Editing a minibinder against a PemK-like toxin

The target is a PemK-like, MazF-like toxin of a type II toxin-antitoxin system from Salimicrobium.

Target sequence: MQVGHLYELLFPYEEKQGGSRRPVFILAVNTEQHNALGLKITHSGPTYNHPYRYRVQDWSHANLDEGSHIQYDRYKRYDNQTLRSRGVLSERDYREIARLFTRYHLL

Starting minibinder: MTMKERMARRVAKQVKGKTTNQVRGLLMVYTNAYNGLSPPMAEYFTKEEAKEAVKLLKKKLKVMEKADGGSSSSSSESN

The predicted pose of the binder on its target:
């Protein structure tokens, strides 16, 4: 898995067992331990209960549908597998999601 | 206050209430920033800050992993 790329992966539900397969954005990788950190992509925009969703601006460039959002308050670690990339974020979307993630988690 | 003292306060705040797995996620982010694998992230802290955060998180993880594995596993398996 590569930083900045999208993969189809299982992302767990918050309140129940299981998850759904969906696009997952890879924000970081560990090349020594072969794992990665992913943020889920959803079509649901921000709501009162789920405010931390970023609307992808260059969705066509990333091979995503219009109205795709990245949820940046949650993340999941994945084993680094040989998977086929299904897209890559534009530089401006990548910069913005990195900013939002940093402000939420690293401040 | 020194950069190291500032980073110690910052990292302590970042890890509060997180699981071991979540802290491993933060370590990965800082490591990628330090190594130039995530250029947009490098705009928000210096390489020296990222290096110090990596050091602090590795130290924290050693403590967290020992607490997870050292006290309960040994006791349970002796039965």

Every structure and binding effect described here is a computational prediction, not a measurement.

The first mutant is Q14E/L26M/N32K/L37E, and its predicted binding falls far below that of the reference, meaning the best design so far, here the starting one. In the reference, binder Q14 and N32 hydrogen-bond to the backbone of target L106 and V29 respectively, binder L26 rests on target Y75, and binder L37 only grazes the surface. The mutant cannot be placed reliably on the target. New charges beside largely nonpolar residues may be costly, but no single edit can be blamed.

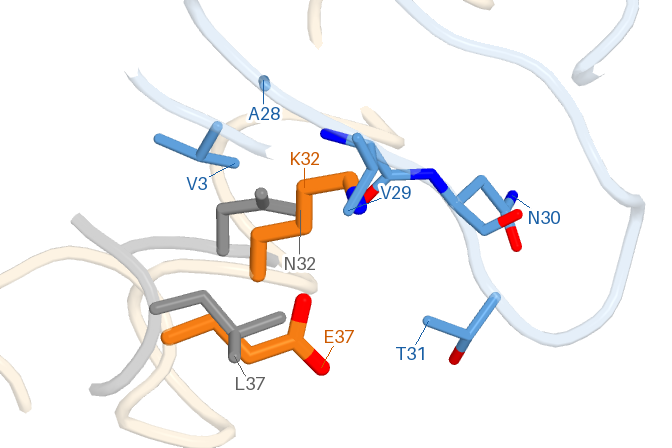
N32K and L37E near target A28, V29 and N30, with the mutant laid onto the reference pose, old side chains in gray, new ones in orange and target residues in blue. Here and below, any dashes link polar atoms that lie close in one sampled model; the description keeps to bonds found in a majority of the models.

Relative to the reference, M41R weakens the predicted association. Binder M41, in the third helix, packs against target A98, whereas arginine finds no lasting contact, and binder N32 also loses its packing on target A28 and V29. A charged side chain probably suits the small, nonpolar A98 poorly.

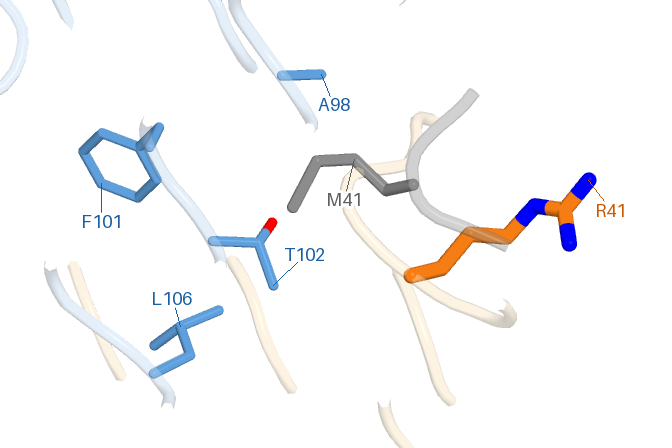
M41R with target A98, F101, T102 and L106.

The R10Q/M41Y/E43D/Y44F mutant is predicted to perform worse than the reference. Binder Y41 still meets target A98, F44 still lies on target R99 and T102, and Q10 adds a hydrogen bond to the target's L106 backbone. However, the salt bridge from binder E43 to target R95 disappears, likely because aspartate has a shorter reach. That is a plausible cause of the loss, though it is not tested alone.

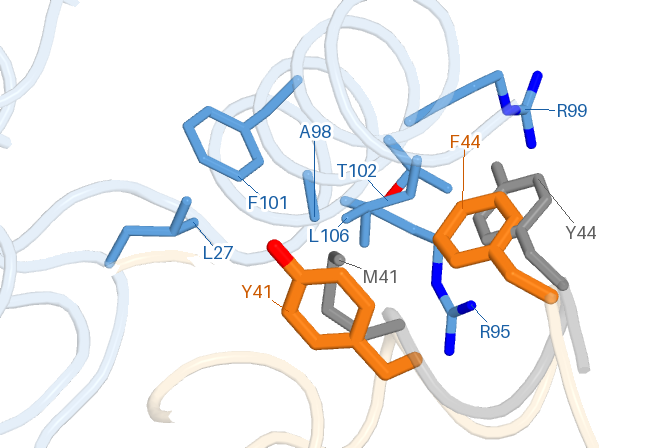
Y44F and M41Y with target residues including A98, R99 and T102.

With Q22E, the modelled hold on the target is firmer than the reference's. Both residues at this second-helix position pack on target Y75 and hydrogen-bond to it through their own backbone, so the contacts do not explain the gain. Q22E is carried forward into a new reference.

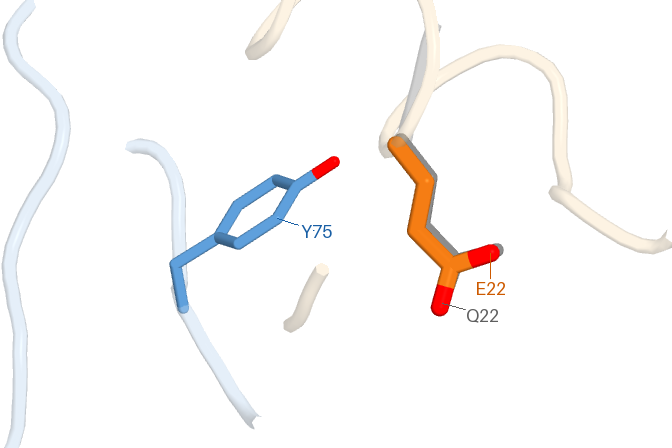
Q22E with target Y75.

For N21M/Y30L/N32Q/N79L, the computed result is a large loss of binding relative to the reference. Binder N21 had hydrogen-bonded to target R77, Y30 had packed on target L106, and N32 had bonded to the target's V29 backbone, while N79, at the binder's tail, made only glancing contact. No dependable pose emerges for the mutant. Methionine cannot replace asparagine's hydrogen bond and glutamine may overreach, but these effects cannot be separated.

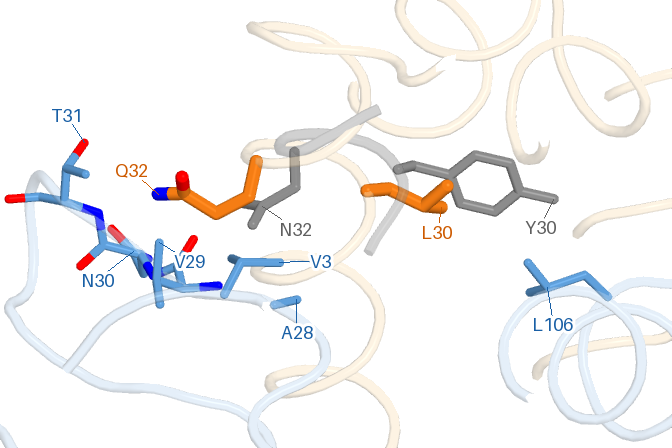
N32Q and Y30L near target A28, V29 and L106, with the mutant laid onto the reference pose.

Q14N leaves the predicted association essentially unaltered. The shorter amide, in the first helix, keeps its packing and backbone hydrogen bond at target L106 and also bonds to the backbone of target H105. Binder K13 gains a bond to the target's L107 backbone, but binder N32 loses packing on target A28 and V29. The changes may offset each other, and the reference keeps Q14.

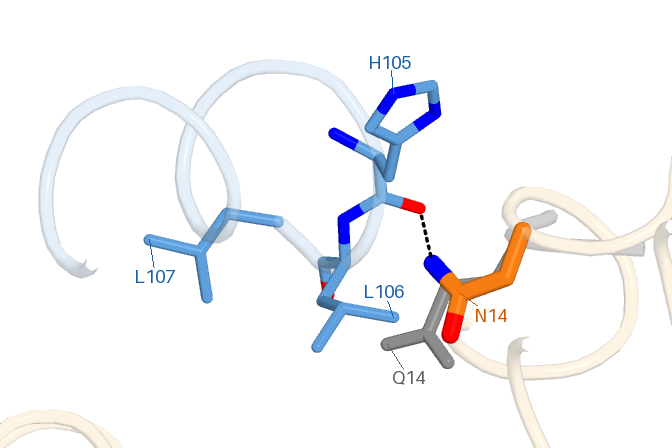
Q14N with target H105, L106 and L107.

The M41I form is predicted to bind better than the reference. Isoleucine retains the contact with target A98 and adds target L27, while nearby binder F45 settles onto target T102 and L106. A compact, branched hydrocarbon seems to fit this nonpolar patch better than flexible methionine. M41I joins Q22E in the reference.

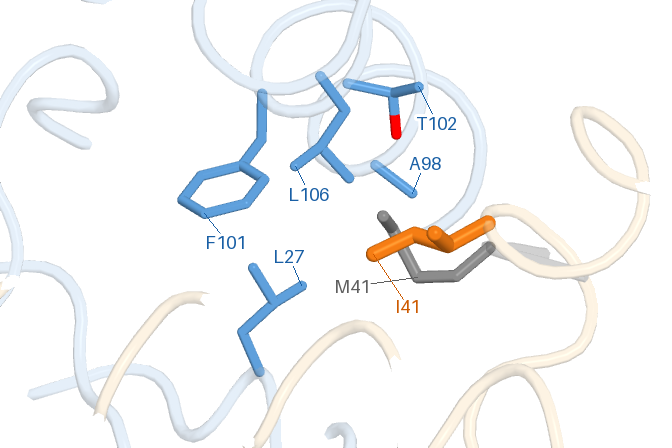
M41I with target L27, A98, F101, T102 and L106.

Judged against the reference, G25A has a far looser predicted hold. Binder G25, in the second helix, barely brushes target L37, Y75 and R77, and alanine's methyl group now presses on L37 and Y75. More contact need not mean a better fit. The likely reading is that this helix lies so close to the target that even a methyl group crowds it.

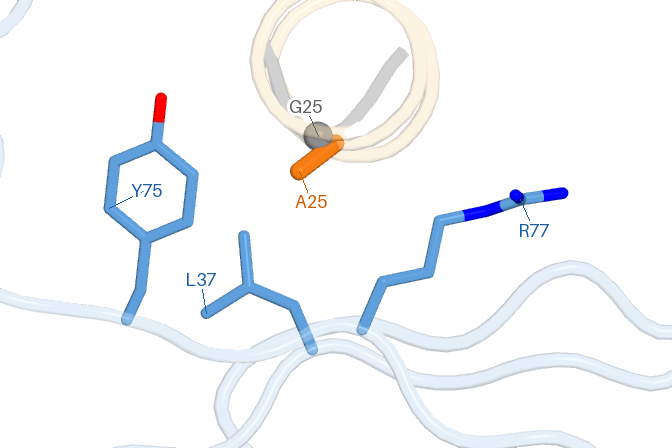
G25A with target L37, Y75 and R77.

For I41Q, the prediction is a large drop in binding from the reference. The packing of binder I41 on target L27 and A98 is gone, and glutamine merely skims target T102. Together with the arginine mutant, this suggests that the patch disfavors polar side chains, which give up contact with water and find no partner in return.

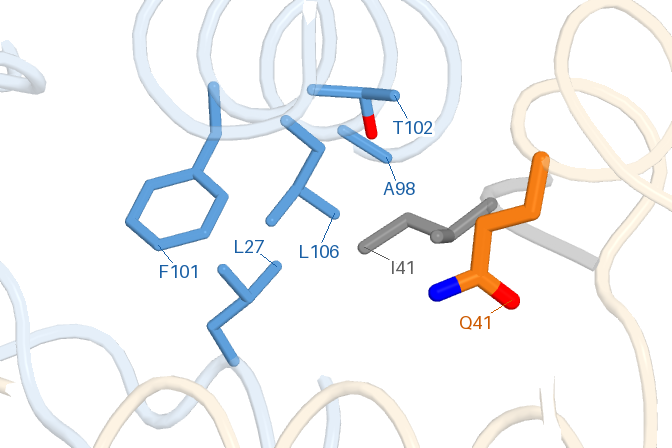
I41Q with target L27, A98, F101, T102 and L106.

R24N weakens the modelled association relative to the reference. Binder R24 packs on target R77 despite their shared positive charge, and asparagine keeps contact while removing that apparent repulsion. The contacts therefore do not account for the loss. Perhaps a long side chain covers R77 better, or asparagine supports the binder's helix less well.

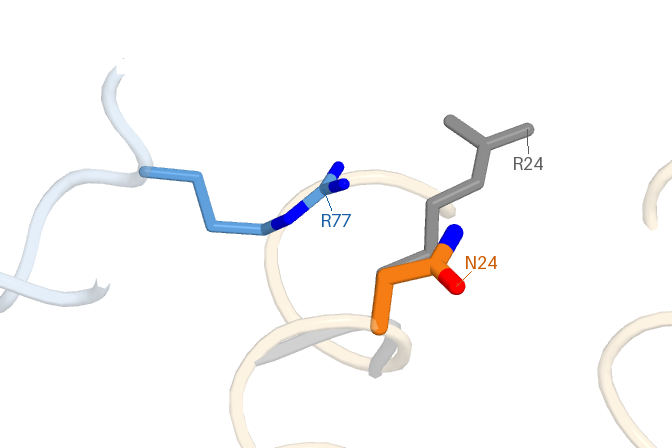
R24N with target R77.

Y30V is expected to perform on a par with the reference. Valine packs on target L106 as tyrosine did. Binder L26 picks up contact with target H105 and L106, while binder F45 loses target T102. The aromatic ring appears dispensable when a nonpolar contact remains, but with no gain, Y30 stays.

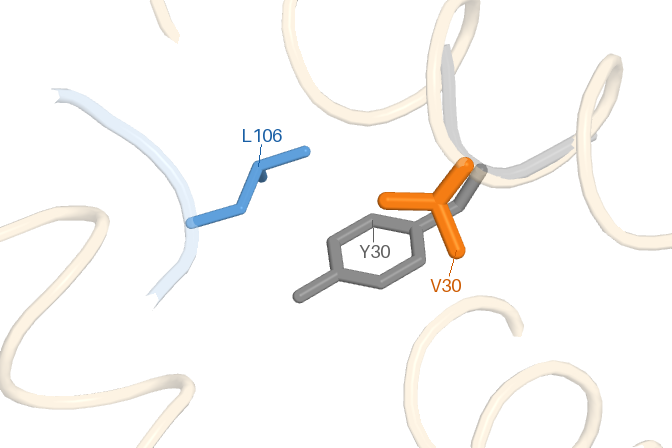
Y30V with target L106.

Q14N is tried again, now with I41 present, and its predicted hold is firmer than the reference's. As before, binder N14 bonds to the backbone of target H105 as well as L106, and binder K13 bonds to that of target L107. This time binder N32 loses nothing, which may let the added bonds pay off. An edit's effect can evidently vary with its background, and Q14N is now carried forward.

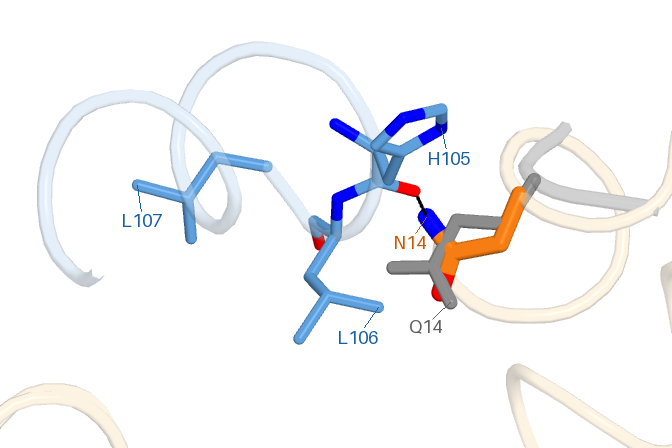
Q14N in the I41 background, with target H105, L106 and L107.

For N32D/L37V/P40V/Y44F, the computed result is a loss of binding against the reference. Binder D32 gives up asparagine's hydrogen bond to the target's V29 backbone, possibly because aspartate has no side-chain hydrogen to donate. Binder V40 keeps target A98 but loses proline's contacts with target Y94 and R95, and neighboring I41 comes off target L27 and A98. Binder F44 adds packing on target R103, and V37 makes no steady contact. Several supports slip at once, so the cause remains open.

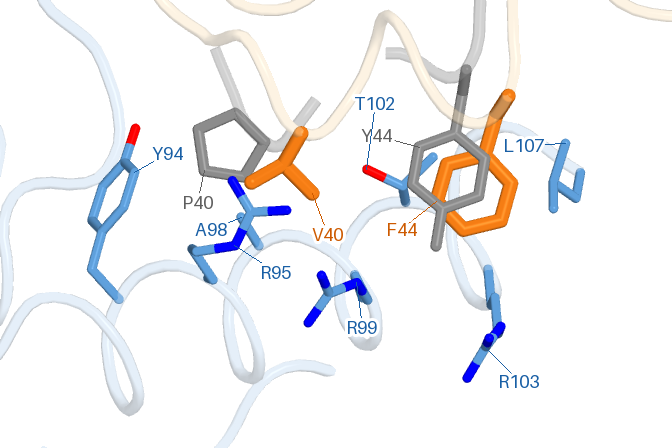
Y44F and P40V with target residues including Y94, R95, A98, R99 and T102.

K16R does not appreciably alter the predicted association. Neither residue at this binder loop position stays in touch with the target, and the charge is conserved, so little change is unsurprising. The reference keeps K16.

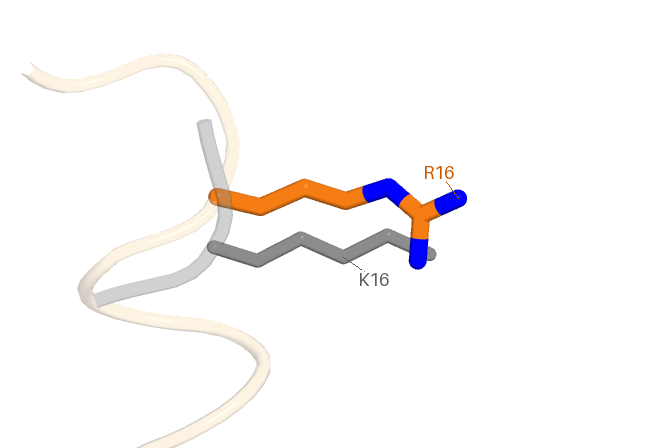
K16R, with no target residue close enough to be drawn.

The S38A form is modelled to bind about as well as the reference. Binder S38, in the loop before the third helix, lightly touches target L27 and Y94, and alanine grazes only Y94. The hydroxyl seems to contribute little, and the edit is not adopted here.

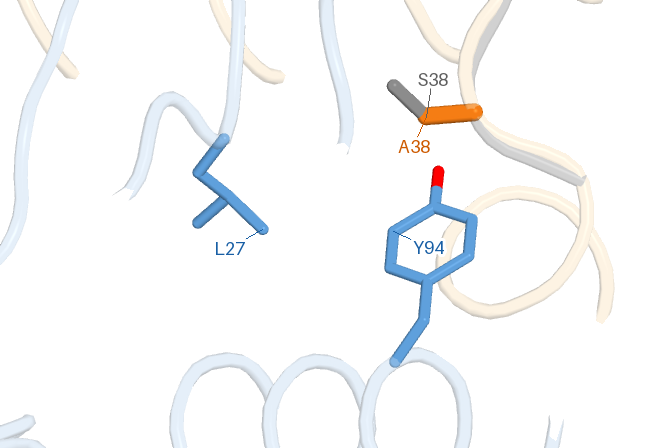
S38A with target L27 and Y94.

Against the reference, R10Y/E22D/G25E/I41H has a much looser predicted hold. Binder R10 had only skirted target L106 and L107, but E22 lay on target Y75, G25 sat close to target L37 and Y75, and I41 packed on target L27 and A98. The mutant has no trustworthy pose. The earlier single edits make bulk at 25 and polarity at 41 the natural suspects, without proving either responsible.

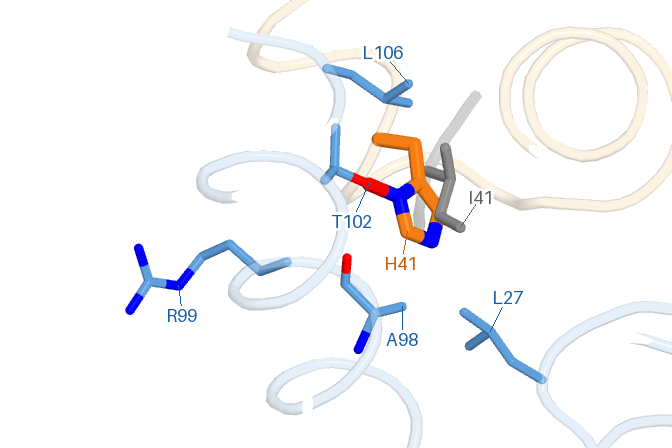
I41H with target L27, A98, R99, T102 and L106.

For L26V, the predicted result is parity with the reference. Binder L26 packs on target Y75, while the shorter valine only brushes Y75 and L106. This packing seems to matter little, in contrast to the tight constraint next door at binder G25. L26 is retained.

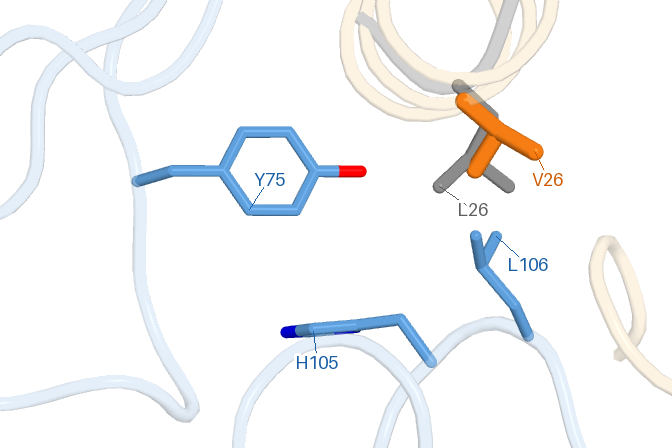
L26V with target Y75, H105 and L106.

Relative to the reference, E22Q/R24K/S38A/A50L strengthens the predicted association. Binder Q22, the starting residue restored, keeps the same contacts with target Y75, and K24 packs on target R77, still positive against positive. Binder A38 grazes target Y94, and position 50, in the fourth helix, makes no steady contact before or after. Binder K18 loses its packing on target Y75, and I41 its packing on target L27. The contacts offer no explanation for the gain, and no edit can take the credit, although S38A alone was neutral. All four are carried forward.

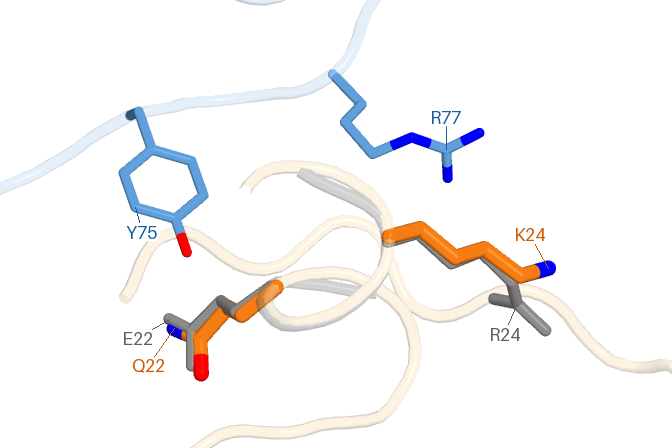
E22Q and R24K with target Y75 and R77.

I41V is predicted to perform on a par with the reference. Valine only skims target A98, where isoleucine packed, and binder F45 loses target L106, while binder R10 gains a hydrogen bond to the L106 backbone. Since valine is tolerated where glutamine and arginine were not, nonpolar character may matter more here than any exact contact. I41 stays.

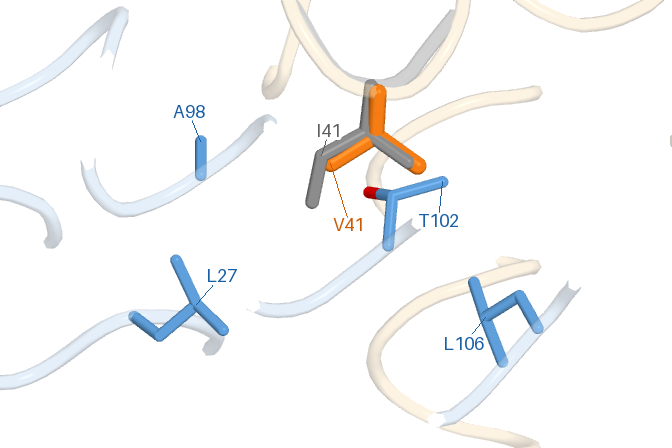
I41V with target L27, A98, T102 and L106.

The best design overall differs from the start by Q14N/R24K/S38A/M41I/A50L and is predicted to bind far better, with a confidently modelled interface.

Final minibinder: MTMKERMARRVAKNVKGKTTNQVKGLLMVYTNAYNGLAPPIAEYFTKEELKEAVKLLKKKLKVMEKADGGSSSSSSESN

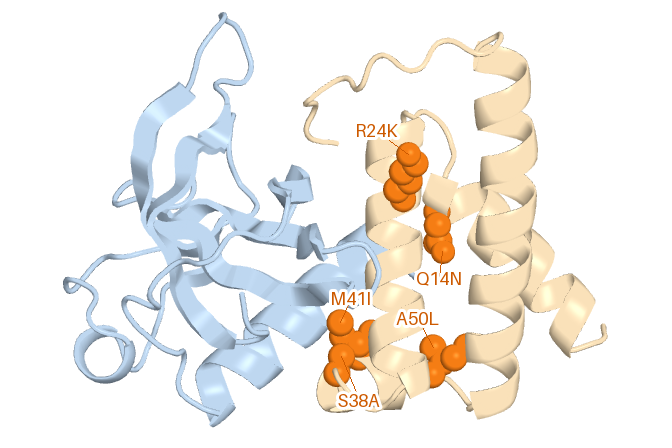
The whole final complex, with the target in pale blue, the binder in pale orange and the side chains that differ from the start as orange spheres.

Against this target, the predictions favor a second helix that lies close to the target's strands, with glycine at binder position 25. Binder M28 spreads over target A28 to N30 and N35 to L37, and binder V29 meets target F101, though neither was varied. Binder N21 hydrogen-bonds to target R77 and N32 to the target's V29 backbone. Designs replacing these asparagines were predicted to bind worse, but always carried other edits. At binder 24, long, positively charged arginine or lysine appears acceptable beside target R77, while binder 22 can meet target Y75 with either glutamine or glutamate.

Along the target's last helix, the predictions favor a branched nonpolar residue at binder 41, isoleucine or valine, facing target A98. Around it, binder P40, Y44 and F45 supply packing, and E43 has the length and charge to pair with target R95. At the target's C-terminal end, asparagine at binder 14 and lysine at 13 provide hydrogen bonds to the backbone. Binder positions 16, 26, 30 and 38 tolerate the substitutions tried singly. The edits to avoid, going by these predictions, are added bulk at 25, a polar or charged side chain such as glutamine or arginine at 41, and asparagine at 24.